Side-chain swaps in a minibinder against an NADH:ubiquinone oxidoreductase subunit

The target was the NADH:ubiquinone oxidoreductase 30kDa subunit domain-containing protein from the TACK group.

Target sequence: MVEEYPKLAETLKNELKEALLGYEHIAEKKAFVALVDRGSLIKALELLNKISGGEVHLTSINGADLGEREMELTYFIWLLPQKIRVLVKTRLPKDDLKIQSAVKVMPAAILYEREVHEMLGVVFEGHPRLERLFLPEDWPEGVYPLRRD

Starting binder, 63 residues: GFIKKYIYIKFFKMFEDNSPGLDKEEKENLLDLIKELFSEIYPDYVPPVSELYKFIKKLIRKN

Backbone model:
Amino acid sequence: MVEEYPKLAETLKNELKEALLGYEHIAEKKAFVALVDRGSLIKALELLNKISGGEVHLTSINGADLGEREMELTYFIWLLPQKIRVLVKTRLPKDDLKIQSAVKVMPAAILYEREVHEMLGVVFEGHPRLERLFLPEDWPEGVYPLRRD
Amino acid sequence: GFIKKYIYIKFFKMFEDNSPGLDKEEKENLLDLIKELFSEIYPDYVPPVSELYKFIKKLIRKN
């Protein structure tokens, strides 16, 4: 019986309240998905860091162009003590692609945020060096290869 | 092209970065989760696992 998922859900609900917009436990994939308001993303990551006793791995940040008015970010997180995979999702309006950088909470974000920035145009506020990572030198400015528009 | 290559490399890195310490069943669950995520983001770009491994092996050998 997996007690860790109900405890995680209860903790997230109690601490994030209205900022937790939705969540789902996908038992067959051993994954917990949480949709969080972008203004509370850092708070959600801090909470996961605390719950894990500092034994948290941020292993990816993925960005998705949802096609019309929103971009979705997914923070791919492994809680080592609980052996729970958490996907923290948040949505950004395409006319305001800004979110607080996670680097101070989870230093592994530093290169992932540069990647999302260059591929989709998301601005991670507070990032120490938000510059290109993978795109070639002659790639045009303002052209984001993973956008659908 | 560049986008397909980027997607393949991203898929491989996500699997490798998340797989240490996992047993076989946990790795299979991880692979399925990443494939589902990528199907939402990159429709028509998610390859079969065997093709992903072949592609990544080719890139590693060329470096």

All structures here were computed, and the effect of each swap was inferred from the predicted interface rather than measured.

The first variant put tryptophan in place of the binder's Leu30, a second-helix residue that rested against the target's Phe76 and Arg85. The takeaway was that predicted binding held about steady. Tryptophan met the same partners, while a few contacts elsewhere dropped away. There seemed to be room for a big ring but no reward for it, so the starting sequence remained the working design, the best so far and the basis for the next swap.

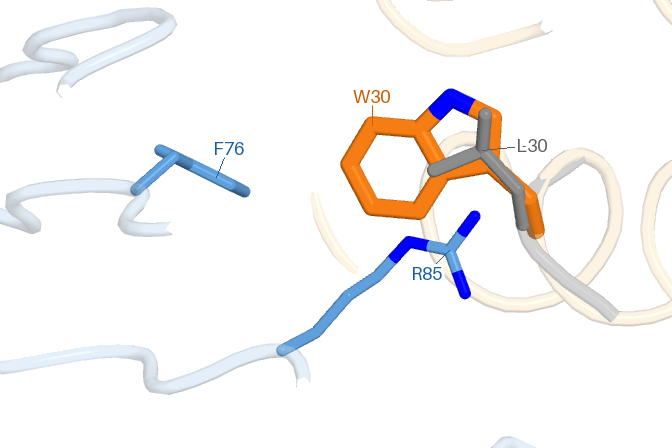
Tryptophan in place of Leu30 beside the target's Phe76 and Arg85, with the old side chain gray, the new one orange and target residues blue. In every panel, a dashed line is a polar contact in that particular model; only those that persist from model to model count as bonds in the text.

Next came aspartate in place of Phe38, which sat in the same helix and only grazed the target's Asn62. With this swap in the working design, predicted binding was greatly weakened, and the model could not place the binder reliably. So marginal a contact hardly explains that. The ring may have supported the binder's own core, where a charge would be poorly tolerated.

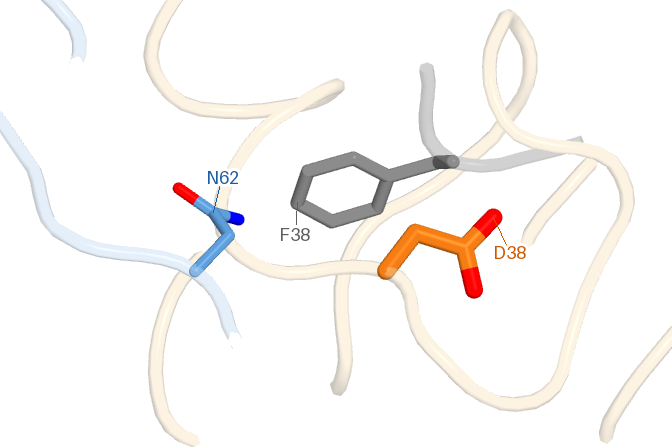
Aspartate in place of Phe38, overlaid on the earlier design's pose, near the target's Asn62.

Tyrosine was then tried in place of Asn18, a first-helix residue that hydrogen-bonded to the target's Thr59 and lay against Thr59 and Phe76. In this variant, the binder's predicted hold was weaker. No dependable pose emerged, but a bulky ring plausibly could not reproduce the short polar link to Thr59.

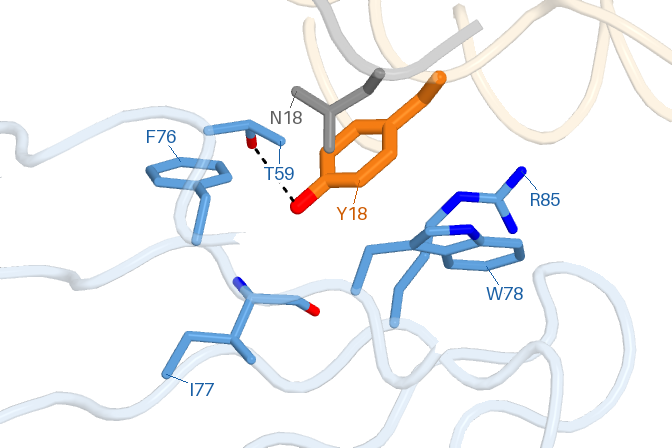
Tyrosine in place of Asn18, with the target's Thr59, Phe76, Trp78 and Arg85.

Another variant had methionine in place of Tyr6. This first-helix tyrosine hydrogen-bonded to the target's Glu115 and packed against Glu115, Met119 and Leu146. Predicted binding deteriorated sharply versus the working design, leaving the binding mode uncertain. Methionine is hydrophobic but has neither the flat ring nor the hydroxyl, and either loss could have mattered.

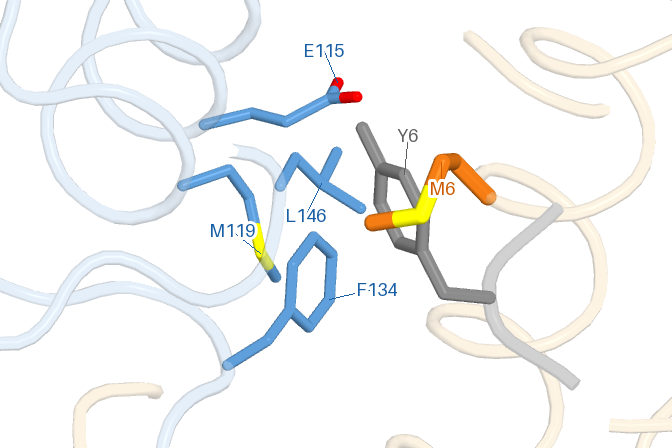
Methionine in place of Tyr6, among the target's Glu115, Met119, Phe134 and Leu146.

Methionine also went in place of Asn18, the residue that bonded to the target's Thr59 and touched Phe76. The upshot was a decline in predicted binding, again without a trustworthy pose. Since a flexible side chain fared poorly just as a rigid ring had, the position probably suited a compact hydrogen-bonding group better than extra hydrophobic surface.

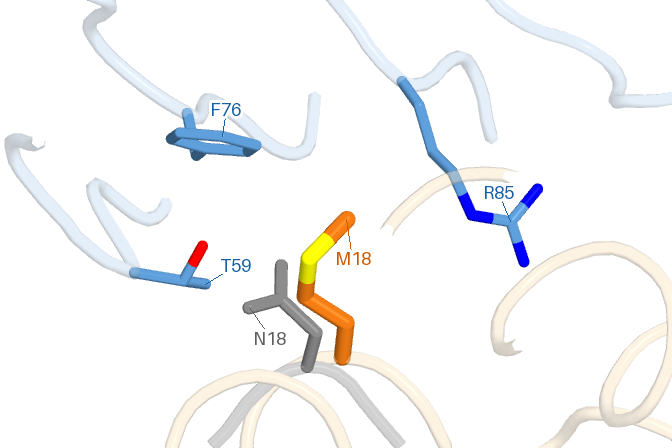
Methionine in place of Asn18, near the target's Thr59, Phe76 and Arg85.

The next swap was glycine in place of Leu33, which reached from the second helix to the target's Lys29, Ala31, Phe76, Arg85 and Leu87. Once it was introduced, modelled binding weakened and the binder's placement became doubtful. Glycine would leave that patch uncovered and also tends to loosen helices, and this variant could not separate those effects.

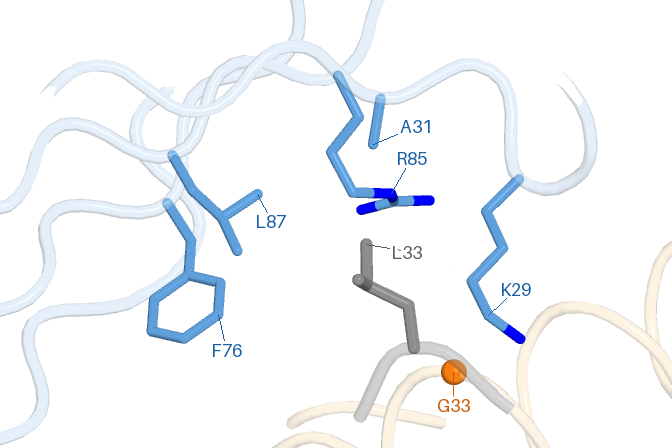
Glycine in place of Leu33, facing the target's Lys29, Ala31, Phe76, Arg85 and Leu87.

Aspartate in place of Lys10 followed. From the first helix, the lysine formed a salt bridge with the target's Glu115, packed against it, and hydrogen-bonded to Ser60 and the backbone of Ile61. The variant's predicted grip was far weaker, with no well-defined complex. A short acid could not donate those hydrogen bonds and would likely be repelled by Glu115. With none of these swaps kept, the working design was still the starting sequence.

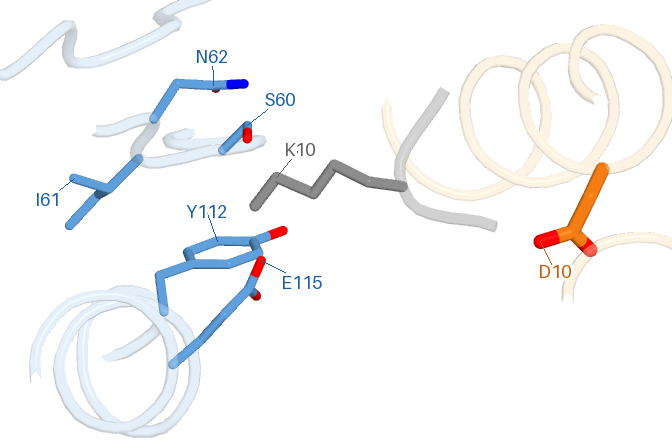
Aspartate in place of Lys10, overlaid on the earlier design's pose, with the target's Ser60, Ile61 and Glu115.

Near the start of the first helix, threonine went in place of Ile3, which leaned on Pro145 and Leu146 in a target loop. Predicted binding improved greatly, and this became the working design. Thr3 hydrogen-bonded to the backbone of Pro145. Elsewhere, the binder's Phe2 reached the target's Trp139, Ile7 met Leu146, and Asp44 formed a salt bridge with Arg148, although Lys10 lost its bond to Ile61. The new hydrogen bond may have helped, or a smaller side chain may have let the helix settle better against the loop.

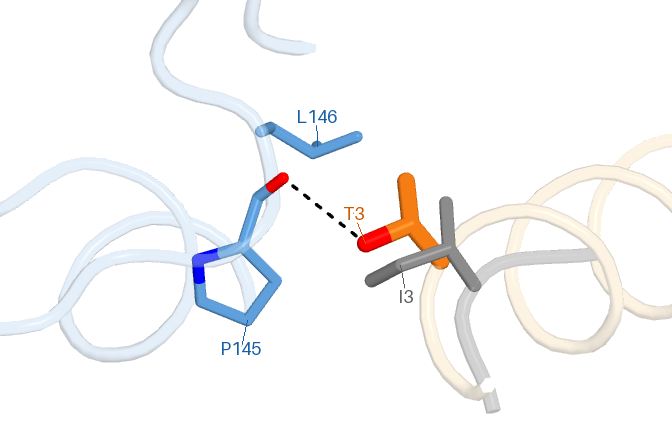
Threonine in place of Ile3, next to the target's Pro145 and Leu146.

Then came glutamate in place of Leu37, a second-helix residue lying on the target's Thr74 and Phe76. The takeaway here was a steep fall in predicted binding, so leucine stayed. Glu37 did form a salt bridge with the target's Lys89 and touched Phe76 and Leu87, but the binder's Phe2 shifted partners and Thr3 lost its bond to Pro145. Partly burying a charge on this hydrophobic patch probably cost more than the salt bridge repaid.

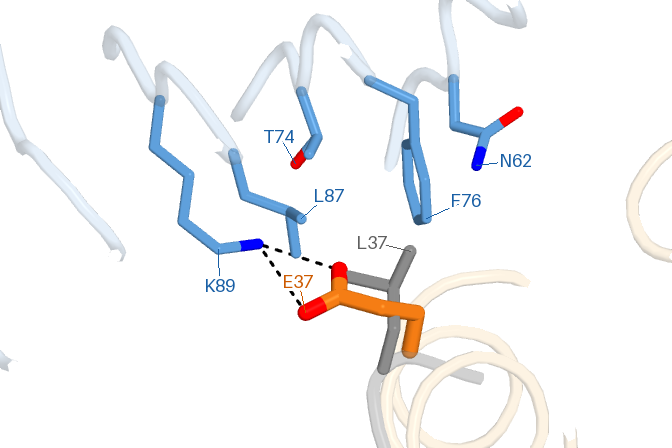
Glutamate in place of Leu37, with the target's Thr74, Phe76, Leu87 and Lys89.

One residue earlier, aspartate was tried in place of Glu36, the salt-bridge partner of the target's Lys29. With it in the working design, predicted binding improved, and the swap was carried forward alongside Thr3. Asp36 kept the salt bridge, and the binder's Tyr42 gained contact with the target's Ala64. The shorter acid may have drawn the helix into a better fit. However, the binder's Glu40 also ended up near the like-charged Glu72 of the target, so the contacts did not fully explain the gain.

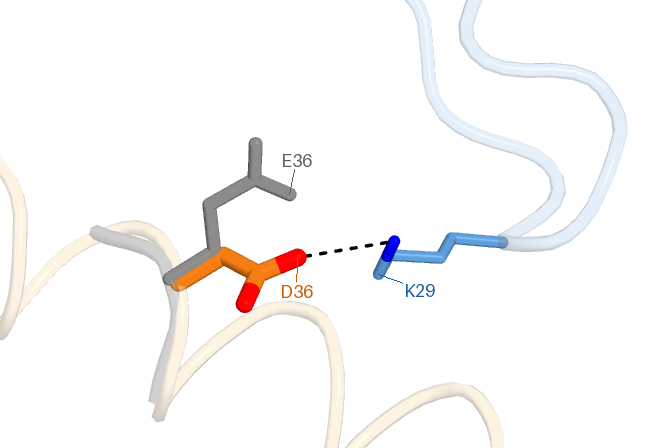
Aspartate in place of Glu36, beside the target's Lys29.

The following variant had leucine in place of Tyr6, which still bonded to the target's Glu115 and nestled against Met119 and Leu146. Its predicted hold on the target was much weaker, and the model did not settle on a pose. As with methionine, hydrophobicity alone seemed insufficient. Neither swap showed whether the ring or the hydroxyl mattered more.

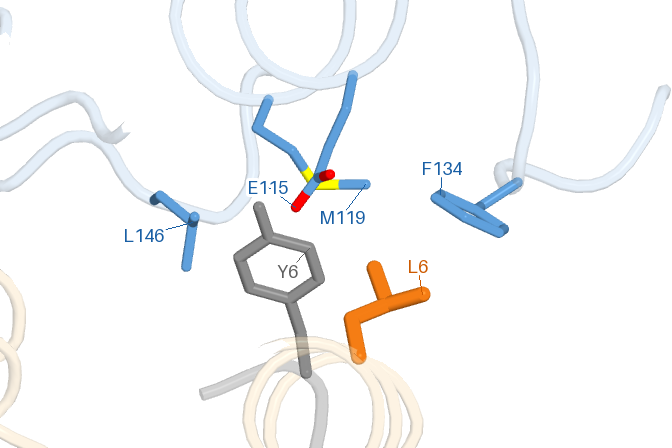
Leucine in place of Tyr6, surrounded by the target's Glu115, Met119, Phe134 and Leu146.

Alanine then went in place of Thr3, whose hydroxyl bonded to the backbone of the target's Pro145. Modelled binding improved over the working design, which now took on Ala3 together with Asp36. The methyl group sat against Pro145, while the binder's Tyr6 picked up the target's Phe134 and Tyr42 picked up Gly63. Tyr6 and Lys10 stopped packing against Glu115 but kept their polar links to it, and Asn18 lost a backbone hydrogen bond with Arg85. Threonine's hydrogen bond was evidently dispensable. Across isoleucine, threonine and alanine, smaller size was the likelier explanation, perhaps helped by alanine's preference for helices.

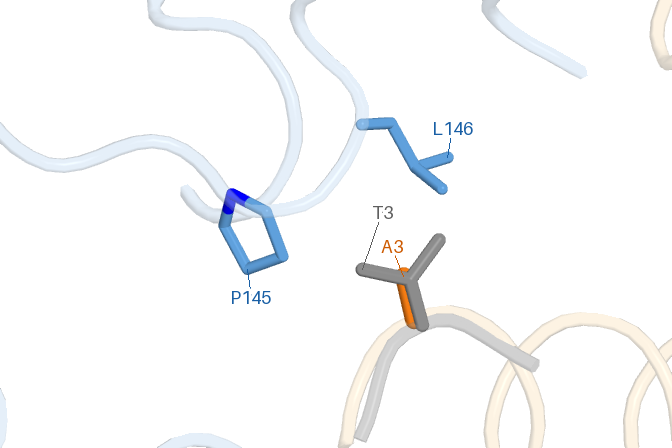
Alanine in place of Thr3, by the target's Pro145 and Leu146.

Next was threonine in place of Met14, which stretched from the first helix across the target's Ser60, Asn62 and Phe76. The result was a large drop in predicted binding, and methionine was retained. Thr14 reached only Phe76. Contacts shifted along the helix too, with Ala3 leaving Pro145, Tyr6 leaving Phe134, and Lys10 trading Ser60 for the backbone of Ile61. A short, branched side chain probably could not fill the space that methionine spanned.

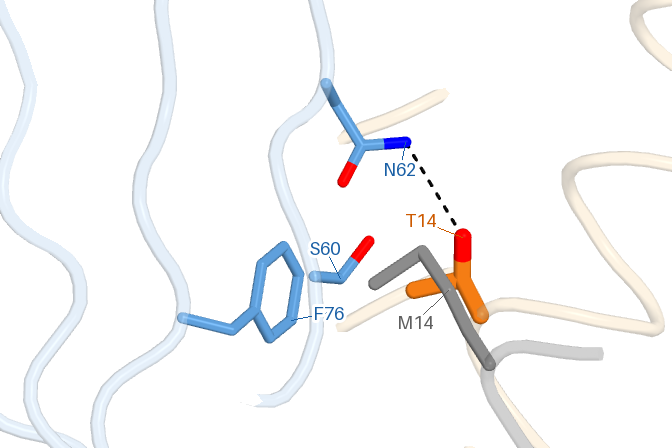
Threonine in place of Met14, with the target's Ser60, Asn62 and Phe76.

In the third helix, glutamate went in place of Ser50, which had no lasting contact with the target. This left predicted binding essentially unchanged, and the swap was not kept. Glu50 found no steady partner either, as would be expected for a position away from the interface.

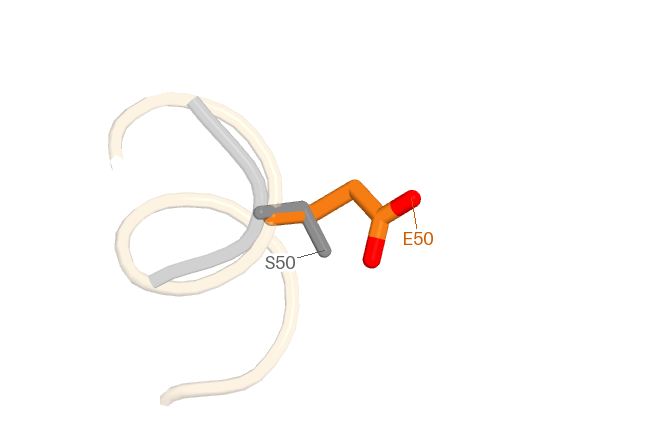
Glutamate in place of Ser50, with no target residue close enough to draw.

Methionine was tried in place of Lys10, which at this stage bonded to the target's Ser60 and paired with Glu115. In this variant, the binder's computed hold was far weaker and its pose unresolved. Methionine has much of lysine's reach but no charged amine. Taken with the aspartate result, this suggested that the positive, hydrogen-donating tip was what counted, and that merely avoiding repulsion was not enough.

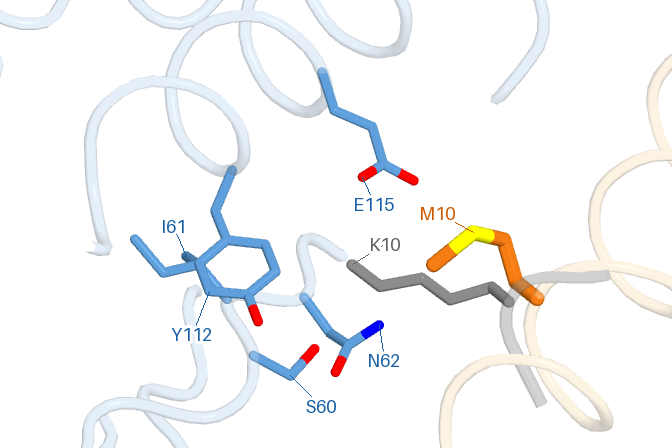
Methionine in place of Lys10, near the target's Ser60, Ile61 and Glu115.

Leucine in place of Ile34 altered a second-helix residue that just brushed the target's Phe76. Predicted binding stayed about level with the working design, which kept isoleucine. Leu34 made fuller contact with Phe76, but the binder's Leu37 lost touch with Thr74, so the changes may have offset each other.

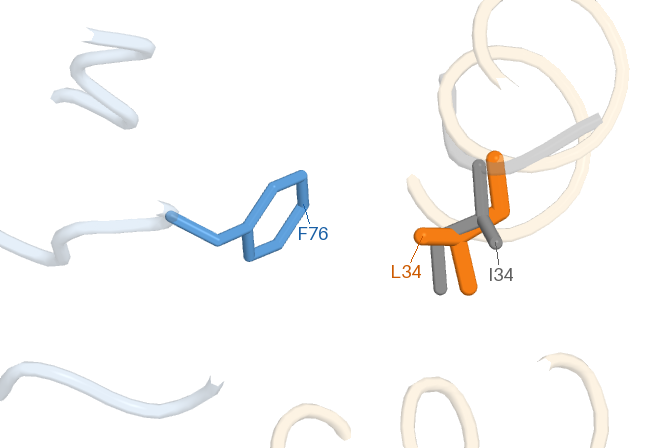
Leucine in place of Ile34, beside the target's Phe76.

The best design overall therefore carried alanine in place of Ile3 and aspartate in place of Glu36. Its interface was modelled with confidence, and its predicted binding was far better than that of the starting binder.

Final sequence: GFAKKYIYIKFFKMFEDNSPGLDKEEKENLLDLIKDLFSEIYPDYVPPVSELYKFIKKLIRKN

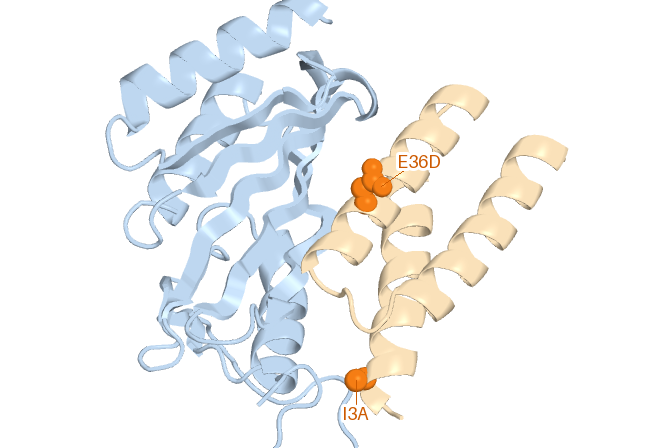
The whole final complex, with the target pale blue, the binder pale orange and the side chains that differ from the start as orange spheres.

For this target, the predictions favored a first helix with a small residue at position 3 against the target's Pro145, tyrosine at 6 and lysine at 10 to engage Glu115, a long methionine at 14 spanning Ser60, Asn62 and Phe76, and a compact polar asparagine at 18 for Thr59. The binder's Phe2 also covered a hydrophobic patch around the target's Met119 and Trp139, though it was never varied. On the second helix, they favored leucines at 33 and 37 over the target's Phe76 region and a short acid at 36 for Lys29, while positions 30 and 34 tolerated the hydrophobic alternatives tried. They argued against bulk at 3 or 18, purely hydrophobic replacements at 6 or 10, cutting back 14 or 33, and acids at 10, 37 or 38, even where a new salt bridge could form.